User: What chemical problem does this site on an HPt domain-containing protein from Anaerovibrio pose for a nanobody?

Target: MSTLTDSLKSMGCGIDEAMARFLNNEAFYEKCFKKFLDDTVFEGLGAALSTQSVEDGFSMAHNLKGVSANLGITPMYEIVAALTEELRAGSMPADAMDRYQEILKMRDDLKRLV

Starting nanobody: QVQLVESGGGLVQPGGSLRLSCAASGRTFFDFRKMIMAWFRQAPGQGLEAVATIDGSTGVIYYADSVKGRFTISRDNSKNTLYLQMNSLRAEDTAVYYCAAVDADGGDYAYWGQGTLVTVSS

Modelled complex:
């Protein structure tokens, strides 16, 4: 039977490192993973980007980056980290909404694993 | 720089209670309370054992089976303080207890307190 962590490894996620932070406890990891995917931060980022708020966008992207890193969700982390740095510099990327849609696609794909 | 300082250890009889505190201080742009924080313990001659963990971002809590039902982890966000309420203490709970926090951006547990000794003995 494939576990959540096996599926995430196949997607290129840094699960071995992440599991150490979660005490090598797969149930604890999965509970945090599920709760993250339902977090309102995803909708908050969308709202900030659609209203062109660089400051709010940075706050939401920075939050999403940190949790993605903690859970070892490398493909999402990479997109969010790049977006975070552009917003930190005070710039709203022209393709911000395209990147946001990619983040949402990943969230939906990840939800299917649980 | 984040500093963690534990307090509340001491000598207690079996069946007793203690409350450990871990005060966090330092300057950061990150909400310290969103970090993963944990209590670890090390008994004489043993390795480190994770006792209780809270993922600040999700609110999810984990307890080791050996303490489940007896220990409670909690936070006071206004004081940047993590707590461990230890009830129904047993001789095997004797250890140095450490507070630890995961570094920002998904590193290892990078911030550690100096430890506080808990001795459970009649």
């Amino acid at each position: 039977m494939s576990t959540l962590t096996d599926s995430l490894k196949s997607m290129g996620c840094g699960i071995d490192e992440a599991m150490a932070r979660f005490l090598n406890n797969e149930a604890f990891y999965e509970k945090c993973f599920k709760k993250f995917l339902d977090d309102t931060v995803f909708e908050g980022l969308g709202a900030a980007l659609s209203t062109q708020s660089v400051e709010d966008g940075f706050s939401m992207a920075h939050n999403l980056k940190g949790v993605s890193a903690n859970l070892g969700i490398t493909p999402m982390y990479e997109i969010v980290a790049a977006l975070t740095e552009e917003l930190r510099a005070g710039s709203m990327p022209a393709d911000a909404m395209d990147r946001y849609q990619e983040i949402l696609k990943m969230r939906d794909d990840l939800k299917r694993l649980v | 720089q984040v500093q963690l300082v534990e307090s509340g250890g001491g000598l207690v009889q079996p069946g007793g209670s203690l409350r450990l505190s871990c005060a966090a201080s330092g300057r950061t742009f990150f909400d310290f309370r969103k970090m993963i924080m944990a209590w670890f313990r090390q008994a004489p001659g043993q390795g480190l054992e994770a006792v209780a963990t809270i993922d600040g971002s999700t609110g999810v809590i984990y307890y080791a089976d050996s303490v489940k039902g007896r220990f409670t982890i909690s936070r006071d966000n206004s004081k940047n303080t993590l707590y461990l309420q230890m009830n129904s203490l047993r001789a095997e709970d004797t250890a140095v207890y450490y507070c630890a926090a995961v570094d920002a951006d998904g590193g290892d547990y990078a911030y550690w307190g100096q430890g506080t000794l808990v001795t459970v003995s009649s």

Expert: The mostly helical site mixes nonpolar residues, including Phe22, Phe28 and Cys32, with polar ones such as Arg21 and Asn70. A binder must cover the former without stranding the latter away from hydrogen-bond partners. All structures and outcomes here are computed rather than measured. Numbering is sequential along each chain, not by an antibody scheme, and the parent sequence means the best design so far.

User: What do Asp55→Phe in CDR2 and Ala104→Ser in CDR3 do?

Expert: Predicted binding is improved, and both substitutions carry forward. Asp55 contacts only target Cys32, whereas Phe55 also reaches Phe22, Phe28, Val67, Asn70 and Leu71. Ala104 has no stable contact, and Ser104 just grazes target Gly66 and Asn70. Replacing a charge with a ring in nonpolar surroundings plausibly helps, though neither substitution is tested alone.

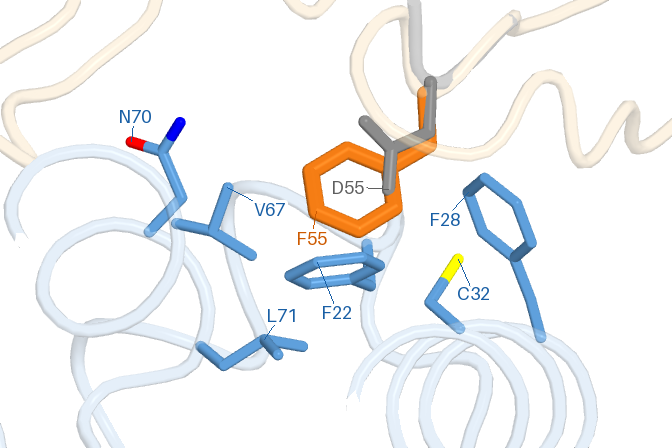
Asp55→Phe among target Phe22, Phe28, Cys32 and Val67, with the old side chain gray, the new orange and target residues blue. Throughout, dashed lines are the polar contacts of just the one model drawn; a bond that most other predictions lack is treated as absent in the text.

User: What about Val60→Glu in CDR2 with Tyr109→Asn in CDR3?

Expert: The design ranks far lower, with no reliable placement on the target. In the parent sequence, Val60 lies against target Phe28, Lys31, Cys32 and Lys35, while Tyr109 hydrogen-bonds to the backbone of target Arg21. Glutamate may be costly to bury despite the lysines, and asparagine may not reach that backbone.

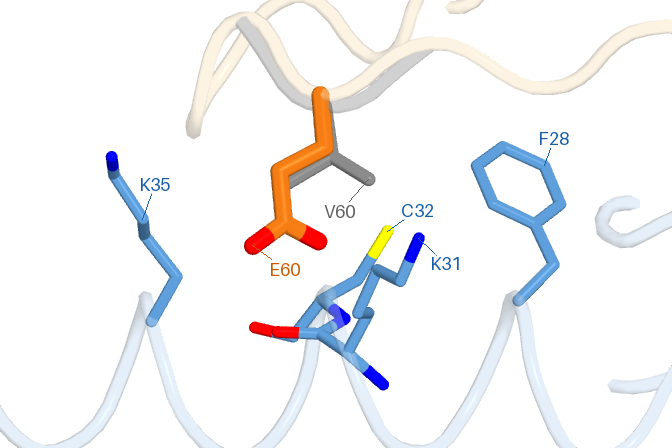
Val60→Glu overlaid on the parent pose, beside target Phe28, Lys31, Cys32 and Lys35.

User: And Thr53→Asp with Ser57→Asp, both in CDR2?

Expert: Predicted binding is sharply reduced. Thr53 rests on target Phe28, and Ser57 brushes target Asp39 and Val67. The new contacts are uncertain, but carboxylates beside an aromatic ring and another acid are likely unfavorable.

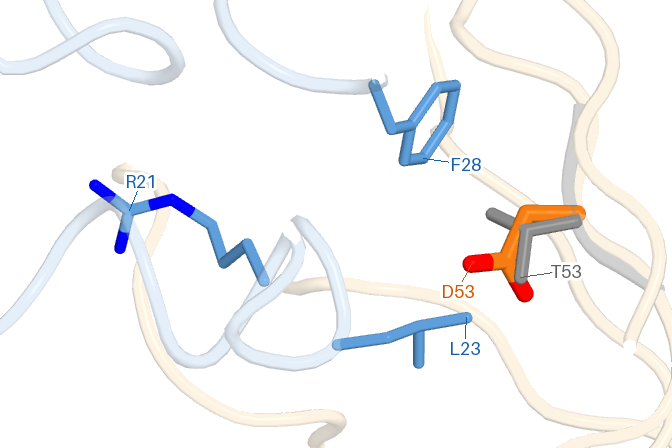
Thr53→Asp overlaid on the parent pose, near target Arg21, Leu23 and Phe28.

User: How do Phe55→Ile and Tyr62→Thr fare in CDR2?

Expert: They are predicted to destabilize the complex greatly. Phe55 covers the patch around target Phe22 and Cys32, and Tyr62 meets target Leu23, Asn25 and Phe28. Smaller, branched side chains probably cannot cover the same surface, although no dependable pose confirms this.

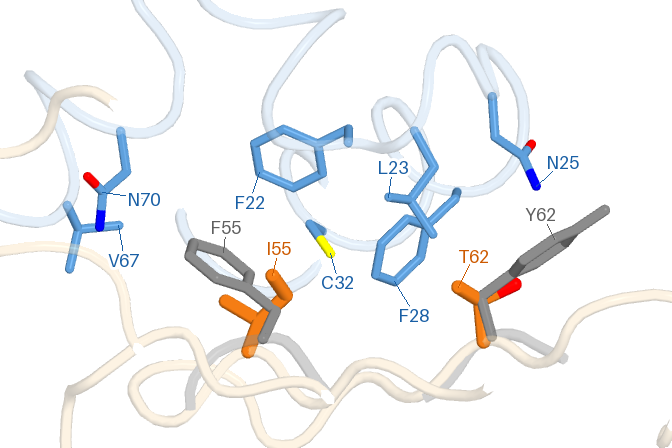
Phe55→Ile and Tyr62→Thr with target Phe22, Leu23, Phe28 and Cys32.

User: What happens with Tyr62→Arg and Tyr109→Val?

Expert: This pair ranks far below the parent sequence, and its pose is unresolved. Arginine puts charge where a ring meets target Leu23 and Phe28, and valine lacks a hydroxyl for the target Arg21 backbone. Either could be responsible.

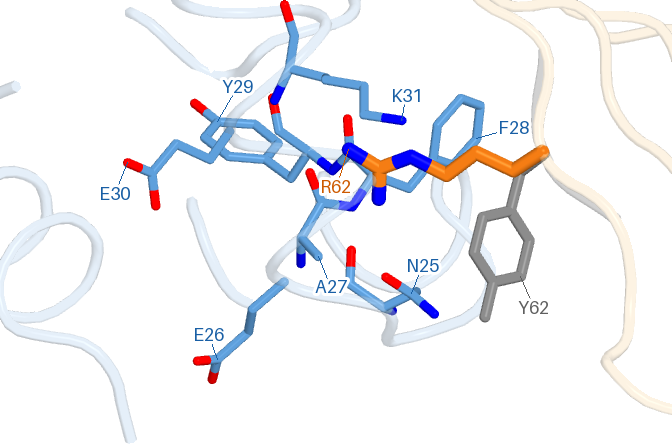
Tyr62→Arg overlaid on the parent pose, near target Asn25, Phe28 and Lys31.

User: What does Ile36→Leu in CDR1 do?

Expert: It ranks higher and joins the parent sequence. Ile36 contacts target Arg21 and Asn70, while Leu36 lies against Arg21, Phe22 and Phe28. Moving the branch outward apparently suits those aromatic rings, enough to offset a lost backbone hydrogen bond from binder Gly106 to target Asn70.

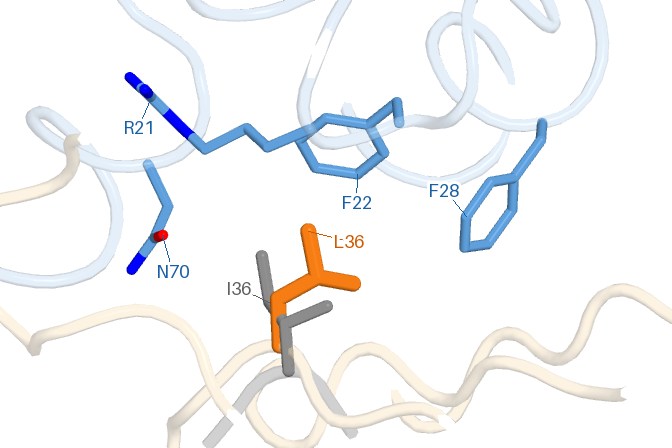
Ile36→Leu with target Arg21, Phe22, Phe28 and Asn70.

User: And Lys34→Leu in CDR1 with Gly107→Ala in CDR3?

Expert: Together they are predicted to stabilize the complex, and both are kept. Leu34 contacts target Asn63 as lysine does, perhaps with less cost in shedding water. Ala107 only skims target Arg21, giving up glycine's backbone hydrogen bond, but binder Gly106 takes over that role. Binder Asp105 also gains a hydrogen bond to target Tyr77. The credit cannot be divided between the substitutions.

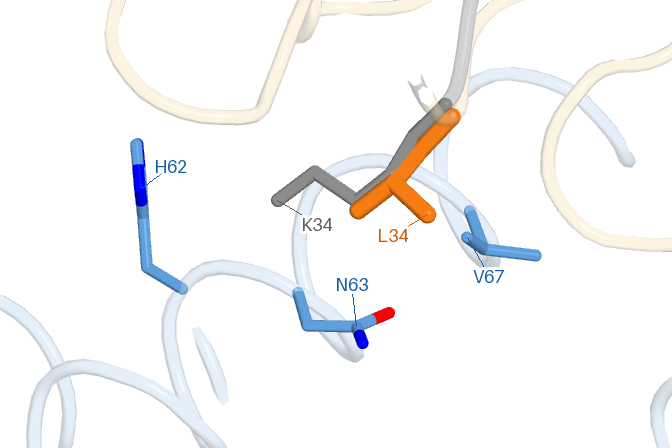
Lys34→Leu with target His62, Asn63 and Val67.

User: What about Met35→Glu in CDR1 with Ser57→Ala?

Expert: Predicted binding is greatly reduced. Met35 covers target Gly66, whereas Glu35 merely brushes Asn70. Ala57 keeps serine's contact with target Val67. Binder Leu36, Val102 and Asp103 all lose interactions with target Asn70, suggesting a disturbance well beyond the substituted side chains.

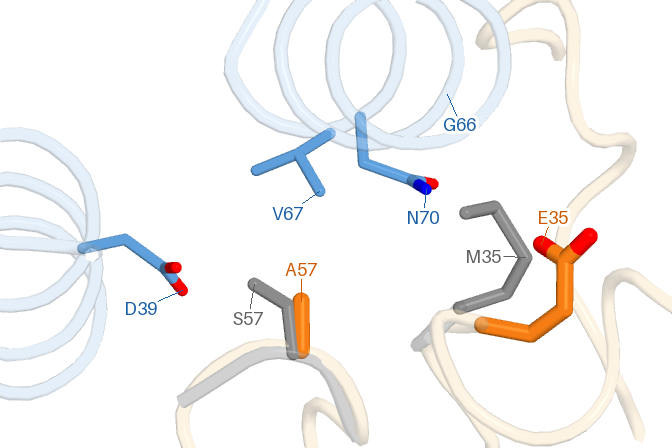
Met35→Glu and Ser57→Ala with target Asp39, Gly66, Val67 and Asn70.

User: How do Val60→Met and Ser104→Leu compare?

Expert: They rank much lower. Met60 keeps valine's contacts except target Lys31, and Leu104, like serine, only grazes the target around Gly66. Binder Phe29 gains contact with target His62, but binder Met35, Ser57 and Asp103 lose their respective links to target Gly66, Val67 and Asn70. The extra bulk may displace the loops.

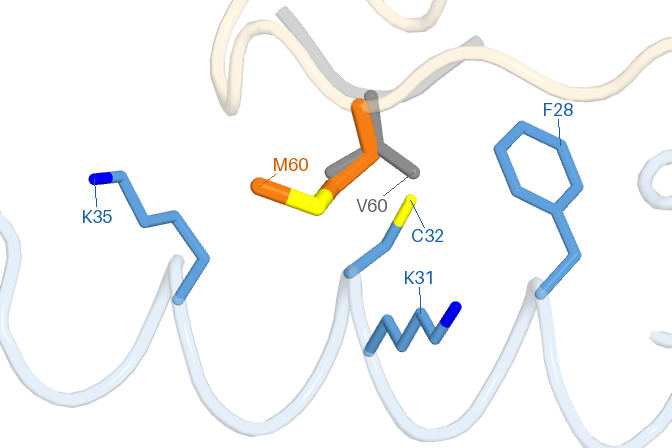
Val60→Met with target Phe28, Lys31, Cys32 and Lys35.

User: What of Ser57→Ala with Gly106→Ser in CDR3?

Expert: Predicted binding is reduced. Ala57 still meets target Val67, but Ser106 loses glycine's backbone hydrogen bond to target Arg21, which passes to binder Ala107. Binder Met35 leaves target Gly66, and the backbone bonds from binder Leu36 and Asp103 to target Asn70 disappear. Glycine may permit a loop shape that serine disfavors.

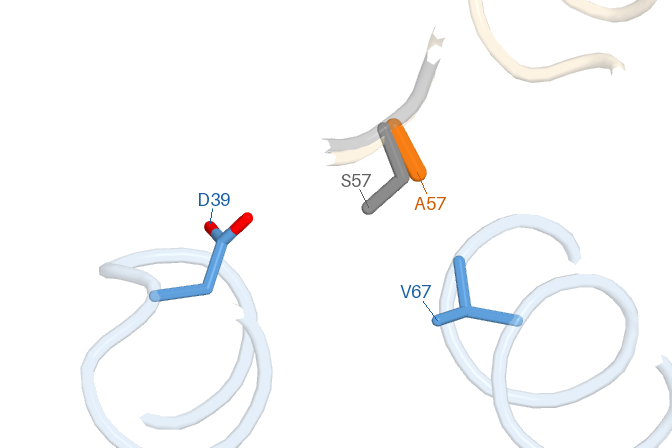
Ser57→Ala with target Asp39 and Val67.

User: What does Tyr109→Asn do alone?

Expert: It is predicted to destabilize the complex severely, leaving no trustworthy pose. Tyr109 both leans on target Arg21 and hydrogen-bonds to its backbone. Asparagine is also polar, so the tyrosine's reach and ring surface probably matter.

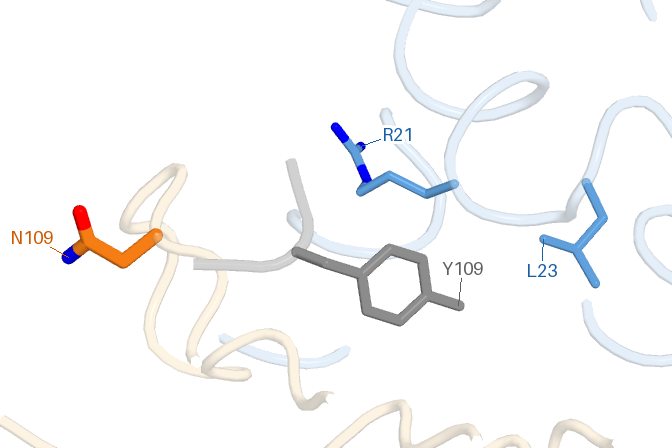
Tyr109→Asn overlaid on the parent pose, near target Arg21 and Leu23.

User: And Met35→Tyr with Tyr109→Glu?

Expert: The design ranks far lower and cannot be placed reliably. Tyrosine may be too bulky where Met35 meets target Gly66. Glutamate could in principle pair with target Arg21, but it lacks Tyr109's ring and hydrogen-bond donor.

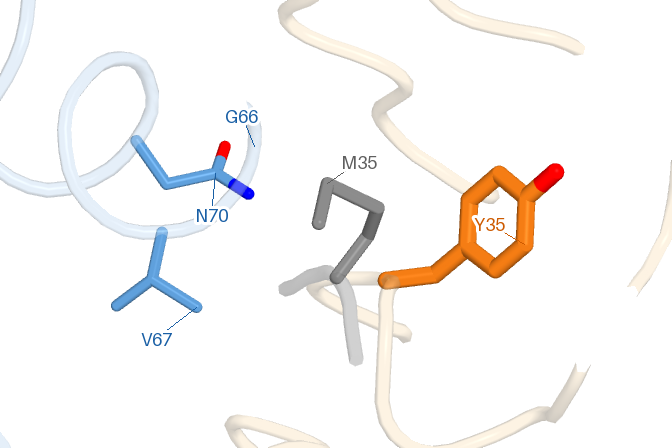
Met35→Tyr with target Gly66, Val67 and Asn70.

User: What follows from Leu34→Phe with Gly106→Ser?

Expert: Predicted binding is strongly reduced. Phe34 retains leucine's contact with target Asn63, while Ser106 again cedes the target Arg21 bond to binder Ala107. Binder Met35 loses target Gly66, and binder Leu36 and Val102 lose target Asn70. The resemblance to the earlier Ser106 design hints at that substitution, without clearing Phe34.

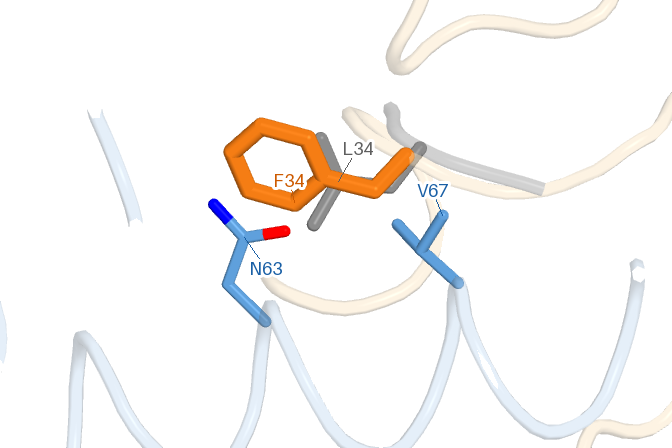
Leu34→Phe with target Asn63 and Val67.

User: How about Val102→Ser and Ser104→Leu, both in CDR3?

Expert: These rank far lower. Ser102 trades valine's packing against target Arg21 and Asn70 for a hydrogen bond to Asn70, and position 104 still makes only glancing contacts. Binder Leu36 loses target Phe28 and Asn70, and binder Met35 loses target Gly66. The new bond apparently does not compensate.

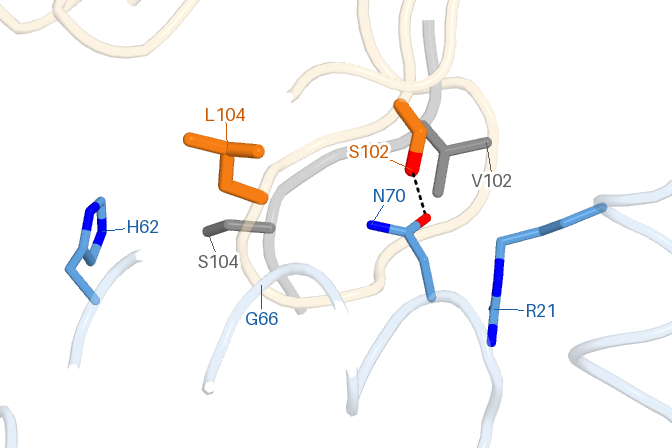
Val102→Ser and Ser104→Leu with target Arg21, His62, Gly66 and Asn70.

User: What do Leu36→Phe and Val102→Tyr do?

Expert: They are predicted to destabilize the complex substantially. Phe36 still meets target Arg21, Phe22 and Phe28, and Tyr102 still meets Arg21, but both lose Asn70. Binder Asp105 replaces binder Asp31 in bonding to target His62, while contacts with target Gly66 and Val67 are lost. The larger rings may crowd the interface.

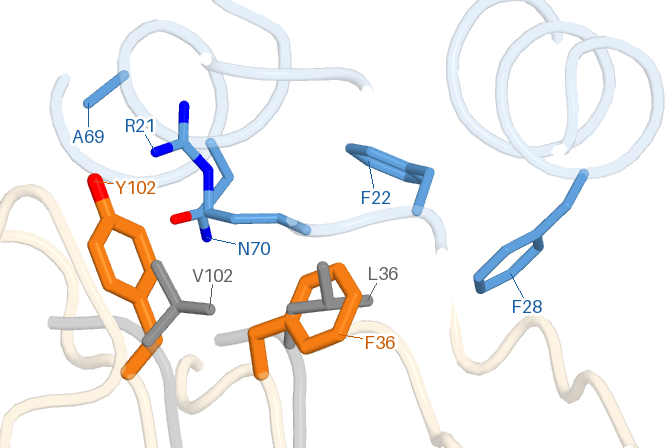
Leu36→Phe and Val102→Tyr with target Arg21, Phe22, Phe28 and Asn70.

User: And Ser57→Gly with Gly106→Asn?

Expert: Predicted binding is much reduced. Gly57 retains little of serine's contact with target Val67, and Asn106 loses glycine's bond to target Arg21. Interactions with target Gly66 and Asn70 also fall away, again consistent with a preference for glycine at 106.

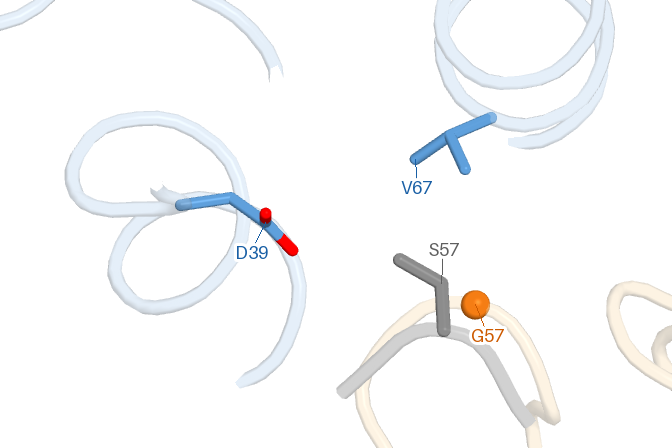
Ser57→Gly with target Asp39 and Val67.

User: What about Asp31→Thr in CDR1 with Gly106→Ser?

Expert: This design ranks far lower. Asp31 hydrogen-bonds to target His62 and Gly106 to target Arg21, but neither replacement holds a lasting contact. Binder Ala107 picks up the Arg21 bond, yet links to target Gly66, Val67 and Asn70 are lost. Losing the His62 bond may compound a change in CDR3 shape.

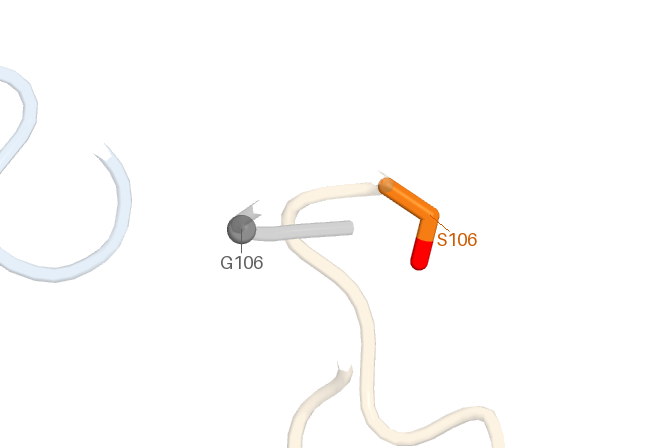
Gly106→Ser with the parent binder overlaid on the new pose and no target residue near enough to draw.

User: How do Leu36→Val and Tyr109→Trp fare?

Expert: Predicted binding is sharply reduced, and the pose shifts. Val36 only brushes target Val67, abandoning leucine's contacts with Arg21, Phe22, Phe28 and Asn70. Trp109 keeps the bond to the target Arg21 backbone but not tyrosine's packing, and binder Asp31, Met35 and Ser57 lose their partners. Valine's shorter reach or tryptophan's bulk could drive the shift.

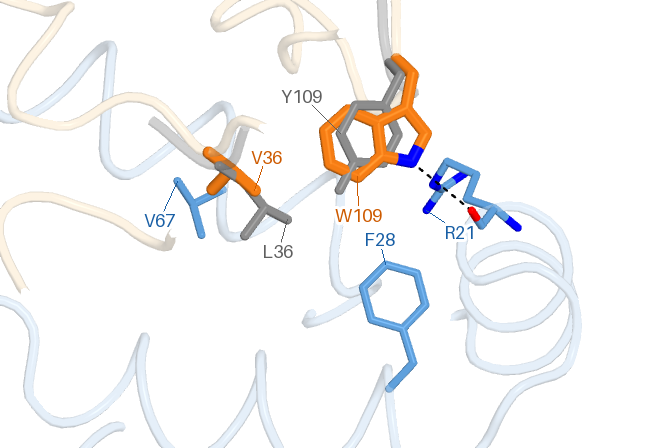
Leu36→Val and Tyr109→Trp near target Arg21, Phe28 and Val67, with the parent binder overlaid on the new pose.

User: Which design ranks highest overall?

Expert: It carries Lys34→Leu, Ile36→Leu, Asp55→Phe, Ala104→Ser and Gly107→Ala. It ranks far above the start, with a confidently predicted interface.

Final sequence: QVQLVESGGGLVQPGGSLRLSCAASGRTFFDFRLMLMAWFRQAPGQGLEAVATIFGSTGVIYYADSVKGRFTISRDNSKNTLYLQMNSLRAEDTAVYYCAAVDSDGADYAYWGQGTLVTVSS

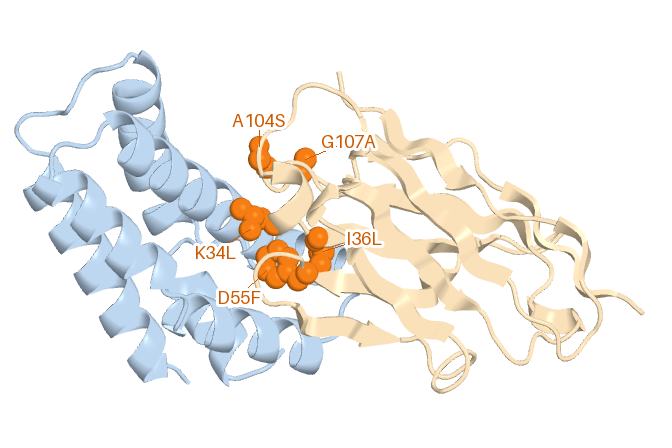
The whole final complex, with the target pale blue, the binder pale orange and the substituted side chains as orange spheres.

User: What does this target want from a binder?

Expert: The predictions favor well-fitted nonpolar cover over target Phe22, Phe28 and Cys32, supplied by binder Leu36, Phe55, Val60 and Tyr62. At target Arg21, they favor tyrosine at binder position 109, with compact Val102 and flexible Gly106. Backbone hydrogen bonds from binder Leu36 and Asp103 to target Asn70, and binder Met35 against target Gly66, also appear worth preserving, since lower-ranked designs often lose them.

The predictions disfavor designs that add charge beside the nonpolar patch, shrink the aromatic side chains, enlarge already fitted residues or replace Gly106. Only the preferences for leucine over isoleucine at 36 and tyrosine over asparagine at 109 rest on single substitutions; the rest are inferred from pairs and modelled contacts.